# Reading a nanobody interface with a VapC toxin

Our target was a type II toxin-antitoxin system VapC family toxin from Mesorhizobium sp.: MTHSFPTITVETVAEVYVLSRGRGRFLSMGQAICALRKLMPACNATDHELEEILAAACVIHSVPVTFDAKTADGAWLH

Our starting binder was this nanobody, numbered sequentially along its chain: QVQLVESVGGLVQPGDSLRLSCAASGPTSDLVSMAWFRQVPGKEREFVSHIFMEILTLYADSVEGRFTISRDSAKRTVYLQMNTLAPEDTAAYYCAAATYVSAQVARPDKYESWGQGTLVTVSS

Computed backbone of the complex, before any changes:
């Protein structure tokens, strides 16, 4: 008969990460992007897409974020 | 190496409740996904439930509303509370864990560590 396979999207992983790691402190965008890639290795999203997803989650859950600025070539500044 | 050990299962009557636990030992700090699967002989392992970072819980349709997954990260234990048990819940139950989360949480090949299984029998 029917079977339903639950799936998890990268948006859901980002939301869980923000809720878990953002409690009472600033969330580093650079660290968050790196963590999402480790948490979901098969994810094909670009750094820009992950940034947008994470930023949206931070707004929704009122988690302050620190952007680790990127260089003009796209590398994150330390 | 992570080792997973399920609690002793049991023989129960329809309508009864049973709580399974799965104790993780070894380098457990990186475990982010934990799940329960079950298997009836001659069938493929069936997804039961998944918990991600103590926040997200997912369930197979056949158990949603009756089973609850939870985790005590301080004690490295995941639980499966099984309520309103029926004969179709009879199976070997397996605990599974991973250091990452897959979009396809119901696939057994997405888990890195497995318990040895524990038998739950619901008499008819």
């Amino acid at each position: 008969m029917t079977h339903s396979f639950p799936t998890i999207t990268v948006e859901t992983v980002a939301e869980v990460y923000v809720l878990s790691r953002g409690r009472g402190r600033f969330l580093s965008m650079g660290q968050a992007i790196c963590a999402l890639r480790k948490l979901m290795p098969a994810c094909n999203a670009t750094d820009h897409e992950l940034e947008e997803i994470l930023a949206a989650a931070c707004v929704i859950h009122s988690v302050p974020v620190t952007f680790d600025a990127k260089t003009a070539d796209g590398a994150w500044l330390h | 190496q992570v080792q997973l050990v399920e609690s002793v299962g049991g023989l129960v009557q329809p309508g009864d409740s049973l709580r399974l636990s799965c104790a993780a030992s070894g380098p457990t700090s990186d475990l982010v996904s934990m799940a329960w699967f079950r298997q009836v002989p001659g069938k493929e392992r069936e997804f039961v439930s998944h918990i991600f970072m103590e926040i997200l819980t997912l369930y197979a349709d056949s158990v949603e509303g009756r089973f609850t997954i939870s985790r005590d990260s301080a004690k490295r234990t995941v639980y499966l509370q099984m309520n309103t048990l029926a004969p179709e819940d009879t199976a070997a139950y397996y605990c599974a864990a991973a250091t990452y989360v897959s979009a396809q949480v119901a696939r057994p090949d997405k888990y890195e560590s497995w318990g040895q299984g524990t038998l739950v029998t619901v008499s008819s």

The site on the target combined a helical stretch bearing Thr12, Val13, Val16, Leu19 and Ser20, a loop from Phe5 to Ile8, and a helix end where Leu39 led into Met40, Pro41 and Ala42. The nanobody met it mainly through CDR2 and CDR3.

Every structure and binding effect you will meet here was computed, and none was measured. Each candidate was built on the current lead and compared with it, beginning with the starting nanobody.

## p.Phe52Trp + p.Ile55Met + p.Tyr100Phe

In CDR2, Phe52 lay against target Val13, Val16 and Leu39, and Ile55 against target Val16, Leu19 and Ser20. In CDR3, Tyr100 rested on target Pro41. Following these three mutations, the predicted complex was far less stable. No reliable pose emerged, so we could not single out a culprit.

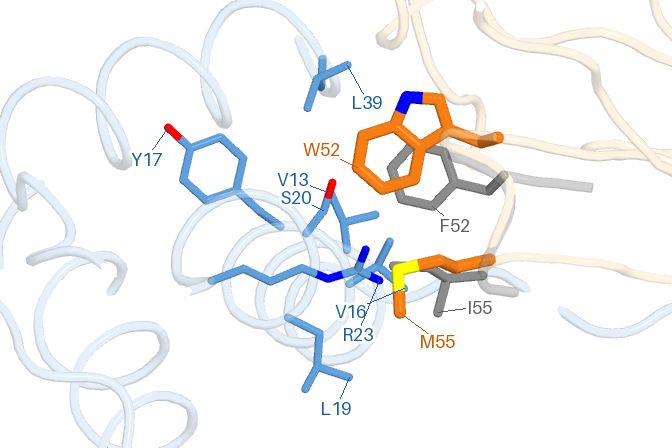
p.Phe52Trp and p.Ile55Met near target Val13, Val16 and Leu39, with old side chains gray, new ones orange and target residues blue. These views use one predicted model apiece and draw its polar contacts as dashes; only those that persist from model to model count as bonds in the text.

## p.Phe52Met

Here Phe52 alone changed, at that same hydrophobic patch. If I had to sum up the prediction in a word, it'd be worse. Methionine kept target Val13 and Val16 but lost Leu39, and a new hydrogen bond from binder Asp61 to target Ser4 did not compensate. A broad ring probably spanned the patch better.

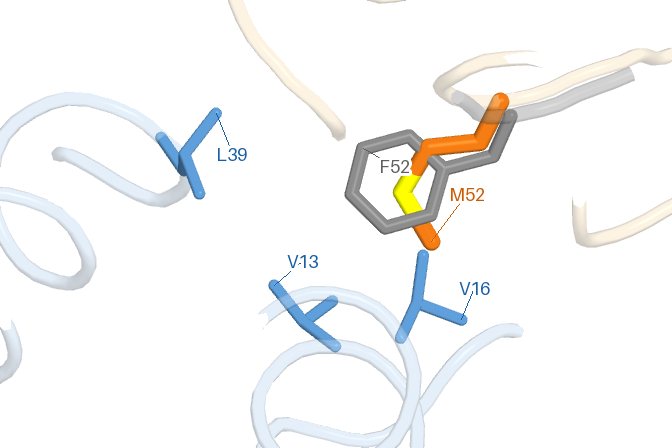
p.Phe52Met with target Val13, Val16 and Leu39.

## p.Val105Leu

Val105, in CDR3, nestled against target Pro6 and Ile8. With leucine there, predicted binding held steady, and we kept valine. The pose shifted: Leu105 only grazed target Val16, while binder Leu56 gained that residue and Leu58 left target Pro6 and Ile8. Gains and losses may have cancelled.

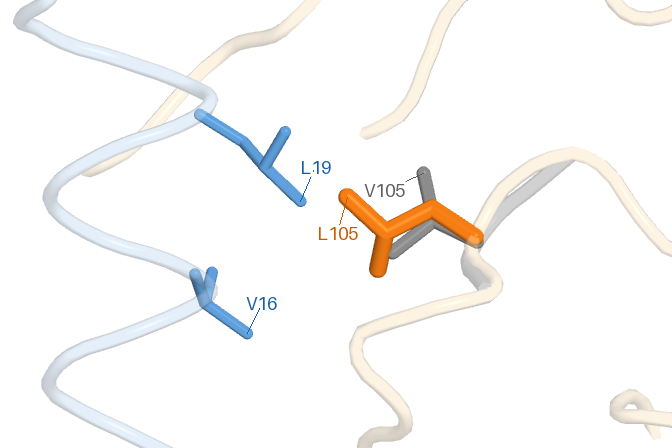
p.Val105Leu near target Val16 and Leu19, with the old binder laid onto the new pose.

## p.Ser102Asp

Ser102, also in CDR3, scarcely reached target Ile8. Carrying aspartate, the binder formed a stronger predicted interaction, and this became the current lead. Asp102 merely brushed target Ile8 and Ala42, and binder Leu58 and Ala106 lost their packing on target Pro6 and Phe5, respectively. The contacts did not explain the gain.

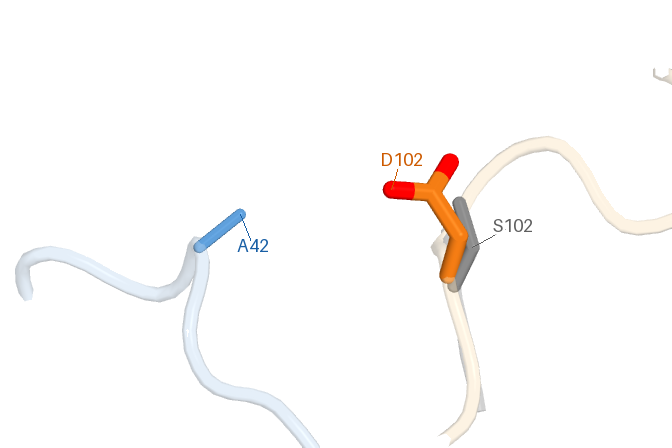
p.Ser102Asp with target Ala42.

## p.Ile55Glu

Ile55 covered target Val16, Leu19 and Ser20. Against the target, the glutamate variant was predicted to perform worse than the current lead. It formed a salt bridge with target Arg23, but of its old partners kept only Val16. An exposed ion pair probably could not repay the lost packing.

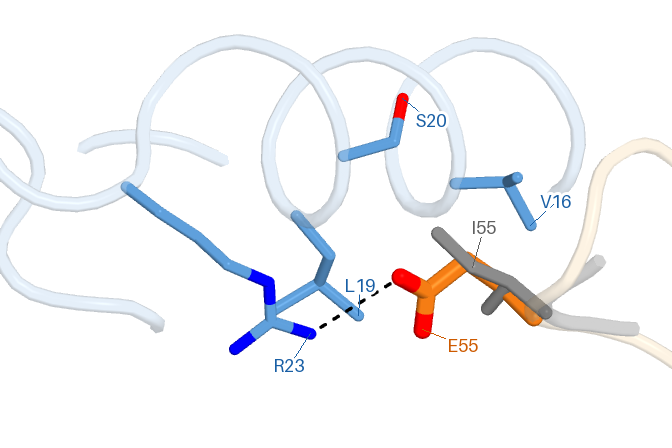
p.Ile55Glu with target Val16, Leu19, Ser20 and Arg23.

## p.Val105Leu with Asp102 present

Val105 still touched target Pro6 and Ile8. Once leucine was introduced on this background, the binder was predicted to bind more tightly, and it became the current lead. Leu105 held target Ile8, binder Ala106 regained target Phe5, and binder Leu56 lost target Thr12. Notice that the pose stayed put this time; the mutation's value apparently depended on its background.

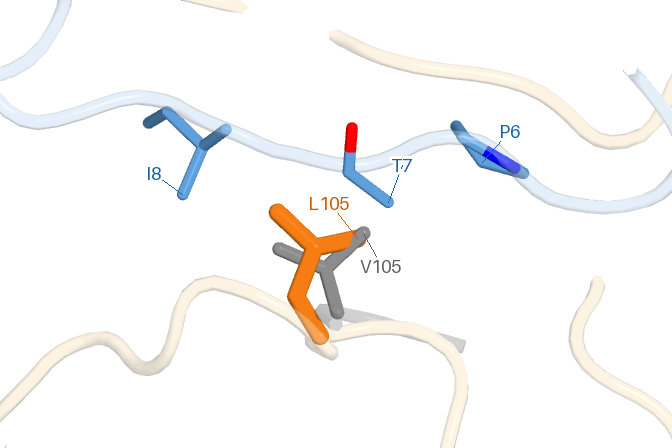
p.Val105Leu with target Pro6, Thr7 and Ile8.

## p.Leu58Val + p.Tyr59Met + p.Ala103Ser

In CDR2, Leu58 skimmed target Pro6 and Thr7, and Tyr59 skimmed Pro6. In CDR3, Ala103 made a backbone hydrogen bond with target Ile8. Following these mutations, the modelled complex was about equally stable, so the lead stood. Ser103 preserved the bond, as one might expect of a main-chain interaction, and the other two positions had little contact to lose.

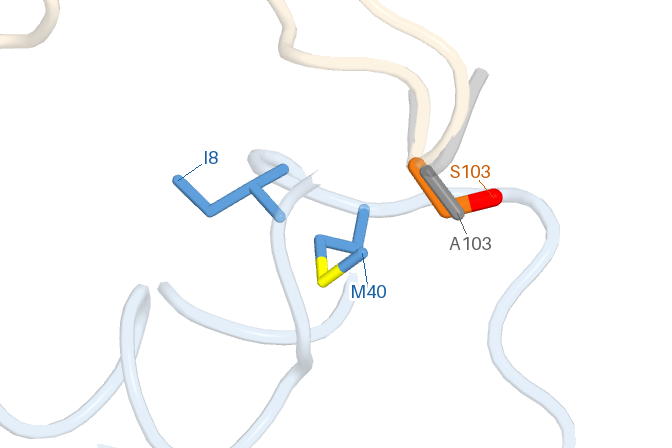
p.Ala103Ser with target Ile8 and Met40.

## p.Gln104Arg

Gln104, in CDR3, had no lasting contact with the target. My word for this prediction would be neutral, and we kept glutamine. Arginine found no steady partner either, which probably explained the indifference.

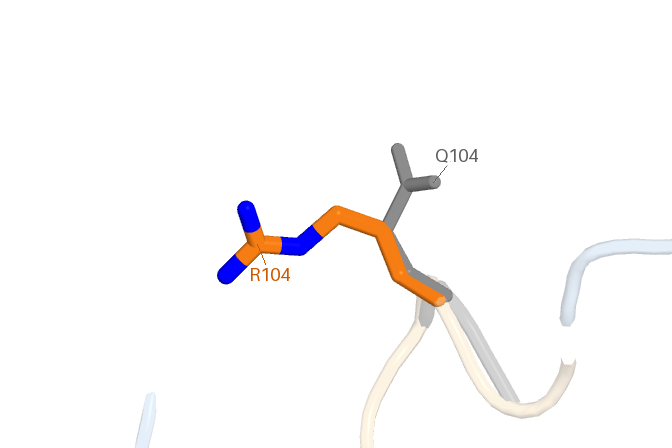
p.Gln104Arg, with no target residue close enough to draw.

## p.Ala103Pro

Ala103 held target Ile8 through its backbone. With proline, predicted binding stayed level, and alanine remained. Pro103 kept the bond and added packing on target Met40 and Ala42, without evident benefit. Since proline lacks an amide hydrogen, the bond presumably used its carbonyl.

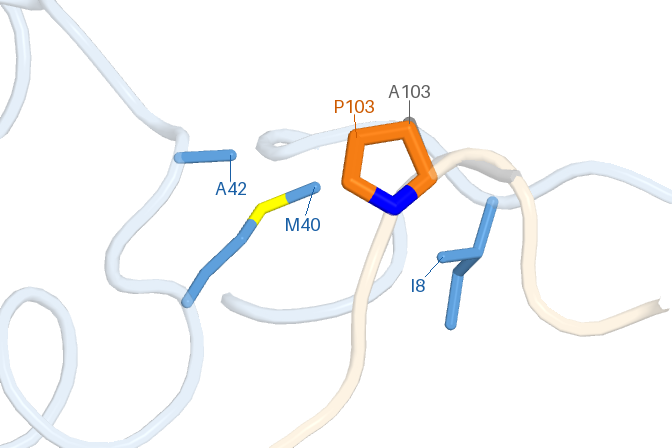
p.Ala103Pro with target Ile8, Met40 and Ala42.

## p.Ile55Thr + p.Ala103Leu + p.Leu105Trp

Ile55 sat on the target helix around Val16, while Ala103 and Leu105 both engaged target Ile8. Carrying all three mutations, the binder formed a far weaker predicted interaction and had no dependable pose. Crowding beside the target loop or lost helix packing could have been responsible.

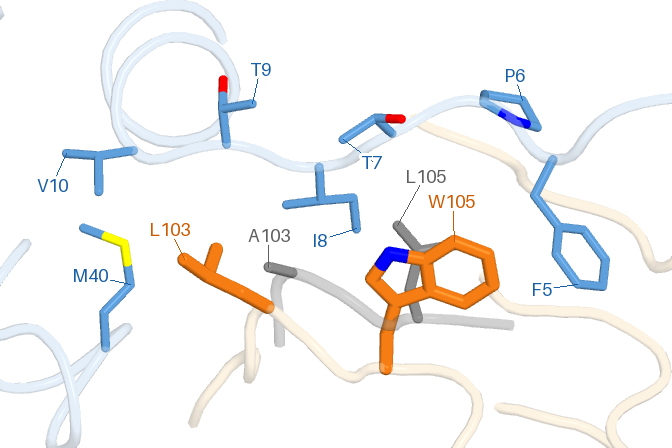
p.Leu105Trp and p.Ala103Leu beside target Phe5 through Val10 and Met40.

## p.Tyr100Leu

Tyr100 leaned on target Pro41. The leucine variant was predicted to perform far worse than the current lead. Leu100 touched target Pro41 and Leu39, but binder Met53 lost Leu39. Aromatic rings pair well with proline, and an aliphatic chain may have been a poor substitute.

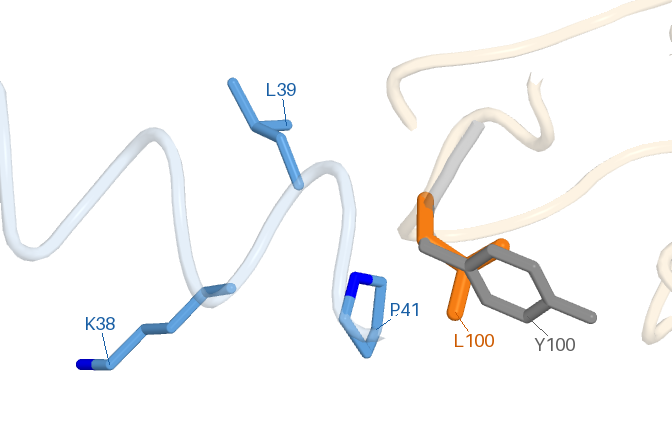
p.Tyr100Leu with target Lys38, Leu39 and Pro41.

## p.Val32Leu + p.Tyr59Gln + p.Tyr100Asn

Val32, in CDR1, touched target Leu39, Tyr59 grazed target Pro6, and Tyr100 met target Pro41. Once all three were replaced, the binder was expected to bind much more loosely. The pose moved, leaving Leu32 and Gln59 without steady partners, though Asn100 reached target Leu39 and Pro41. A new salt bridge from binder Asp30 to target Arg21 did not rescue it, and no single mutation could be blamed.

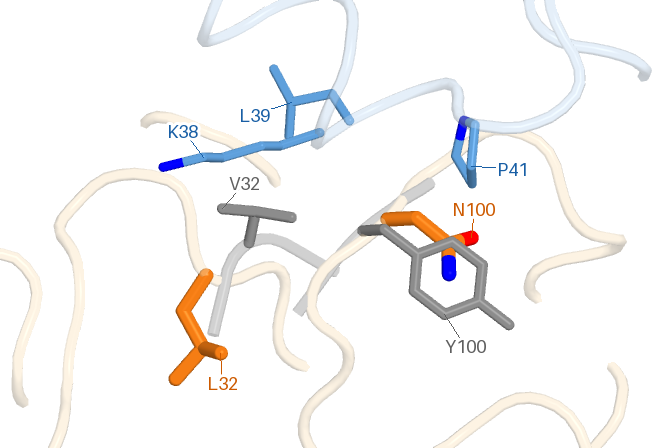
p.Tyr100Asn and p.Val32Leu with target Lys38, Leu39 and Pro41.

## p.Tyr59His + p.Tyr100Leu + p.Leu105Ile

Tyr59 was at the fringe of target Pro6, Tyr100 on target Pro41, and Leu105 on target Ile8. Following these mutations, the computed complex was much less stable. His59 stayed marginal, and Ile105 touched both target Pro6 and Ile8. Leu100 was the likely cause, having done similar damage alone.

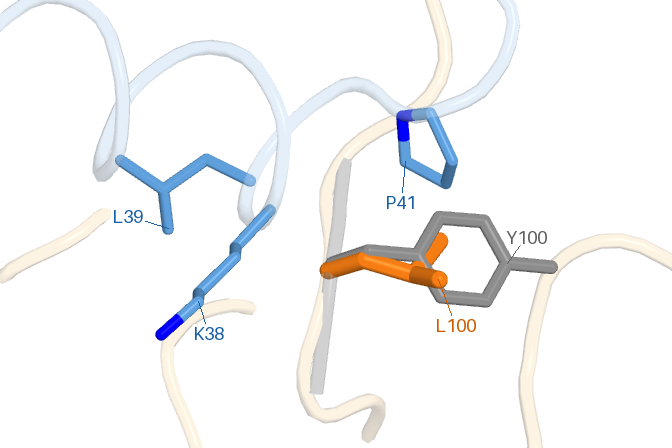
p.Tyr100Leu with target Lys38, Leu39 and Pro41.

## p.Tyr100His

Here another ring replaced the tyrosine on target Pro41. In a word, the prediction was worse, though less severely than with leucine. His100 retained the contact, so its smaller, more polar ring may have been a partial substitute.

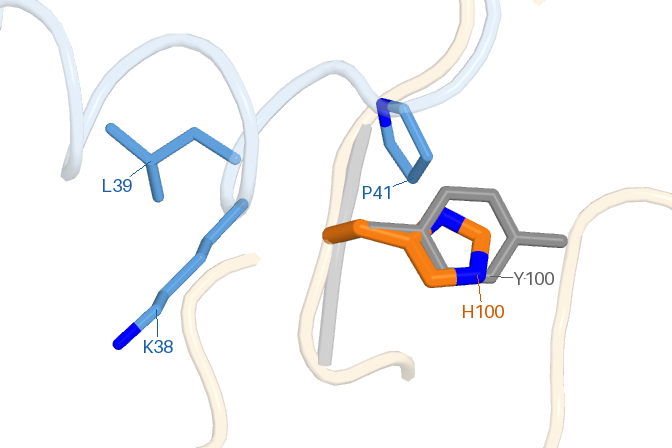
p.Tyr100His with target Lys38, Leu39 and Pro41.

## p.Asp102Ser + p.Gln104Arg + p.Leu105Val

Asp102 lightly touched target Ile8, Met40 and Ala42, Gln104 had no steady partner, and Leu105 lay on target Ile8. With these mutations, predicted binding weakened sharply, and no trustworthy pose remained. Undoing both earlier gains plausibly contributed, although we could not separate that from the arginine's effect.

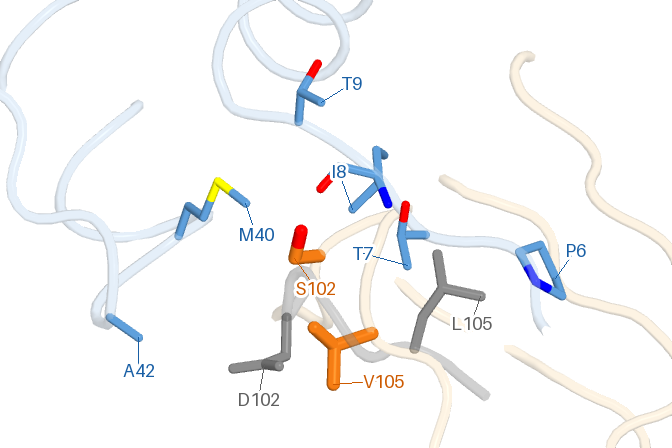
p.Leu105Val and p.Asp102Ser near target Pro6, Ile8 and Ala42, with the variant laid onto the earlier design's pose.

## p.Met53Asp + p.Ile55Met + p.Tyr100Pro

Met53, in CDR2, bridged target Val16 and Leu39, Ile55 covered the target helix, and Tyr100 met target Pro41. Carrying these mutations, the binder had a far weaker modelled interaction and no credible pose. A charge against a hydrophobic patch and the loss of the ring were both reasonable suspects.

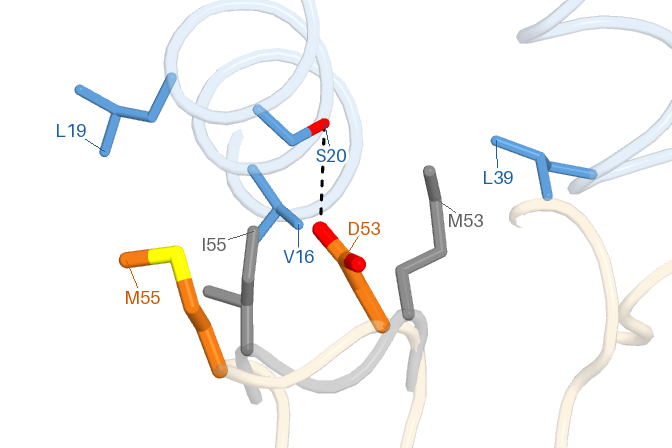
p.Ile55Met and p.Met53Asp with target Val16, Leu19, Ser20 and Leu39.

## p.Tyr100Lys

This time a flexible, charged chain replaced the ring on target Pro41. The variant was predicted to perform far below the current lead. Lys100 still touched that proline, but binder Met53 lost target Leu39, just as with leucine alone. The ring may therefore have supported neighboring packing too.

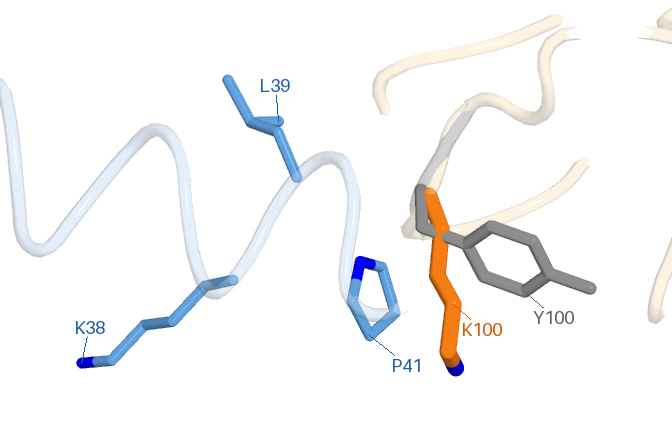
p.Tyr100Lys with target Lys38, Leu39 and Pro41.

## p.Leu56Phe + p.Gln104Arg + p.Ala106Asp

Leu56, in CDR2, touched target Ile8. In CDR3, Gln104 had no stable contact, and Ala106 rested on target Phe5. Once these mutations were in place, the binder was predicted to bind more tightly, and it became the current lead.

Phe56 spanned target Ile8 and Thr12, Arg104 met target Phe5, and Asp106 met target Pro6. Binder Phe52 also reached target Ile8, which binder Val101 lost, and Leu105 gained packing and a backbone hydrogen bond with target Pro6. Fuller coverage of the loop probably helped, but no mutation earned individual credit; arginine alone had been neutral.

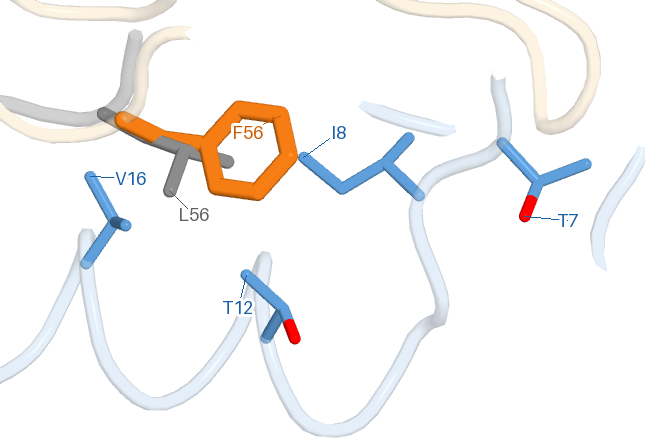
p.Leu56Phe with target Thr7, Ile8, Thr12 and Val16.

## What this target wants

The best design carried p.Leu56Phe + p.Ser102Asp + p.Gln104Arg + p.Val105Leu + p.Ala106Asp, and was predicted to bind far better than the start, with a confidently modelled interface: QVQLVESVGGLVQPGDSLRLSCAASGPTSDLVSMAWFRQVPGKEREFVSHIFMEIFTLYADSVEGRFTISRDSAKRTVYLQMNTLAPEDTAAYYCAAATYVDARLDRPDKYESWGQGTLVTVSS

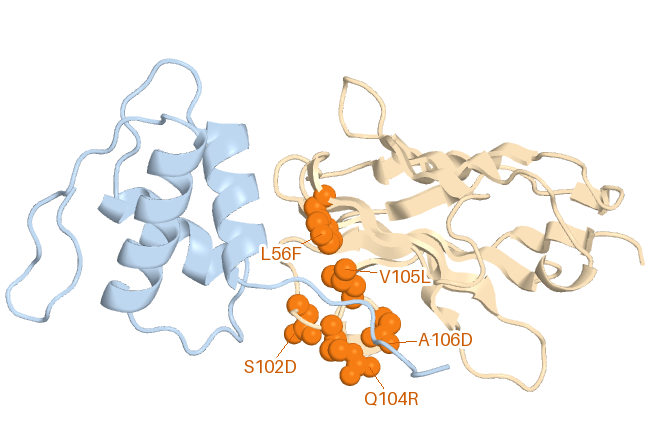
The final complex, with the target pale blue, the binder pale orange and side chains differing from the start as orange spheres.

So what should you take away? The predictions favored a hydrophobic CDR2 over target Val13, Val16, Leu19 and Leu39, with an aromatic ring at binder position 52, isoleucine at 55 and Met53 retained. They favored tyrosine at binder position 100, against target Pro41, over every replacement tried alone.

In the best model, binder Val101, Ala103 and Leu105 anchored CDR3 through backbone hydrogen bonds to target Leu39, Ile8 and Pro6, respectively. Binder position 103 tolerated serine or proline. Asp102 was favored for unclear reasons, Leu105 once Asp102 was present, and Phe56, Arg104 and Asp106 as a group.

The predictions argued against giving up the ring at binder position 52 or 100, trading hydrophobic packing for a salt bridge, and changing several central contacts at once.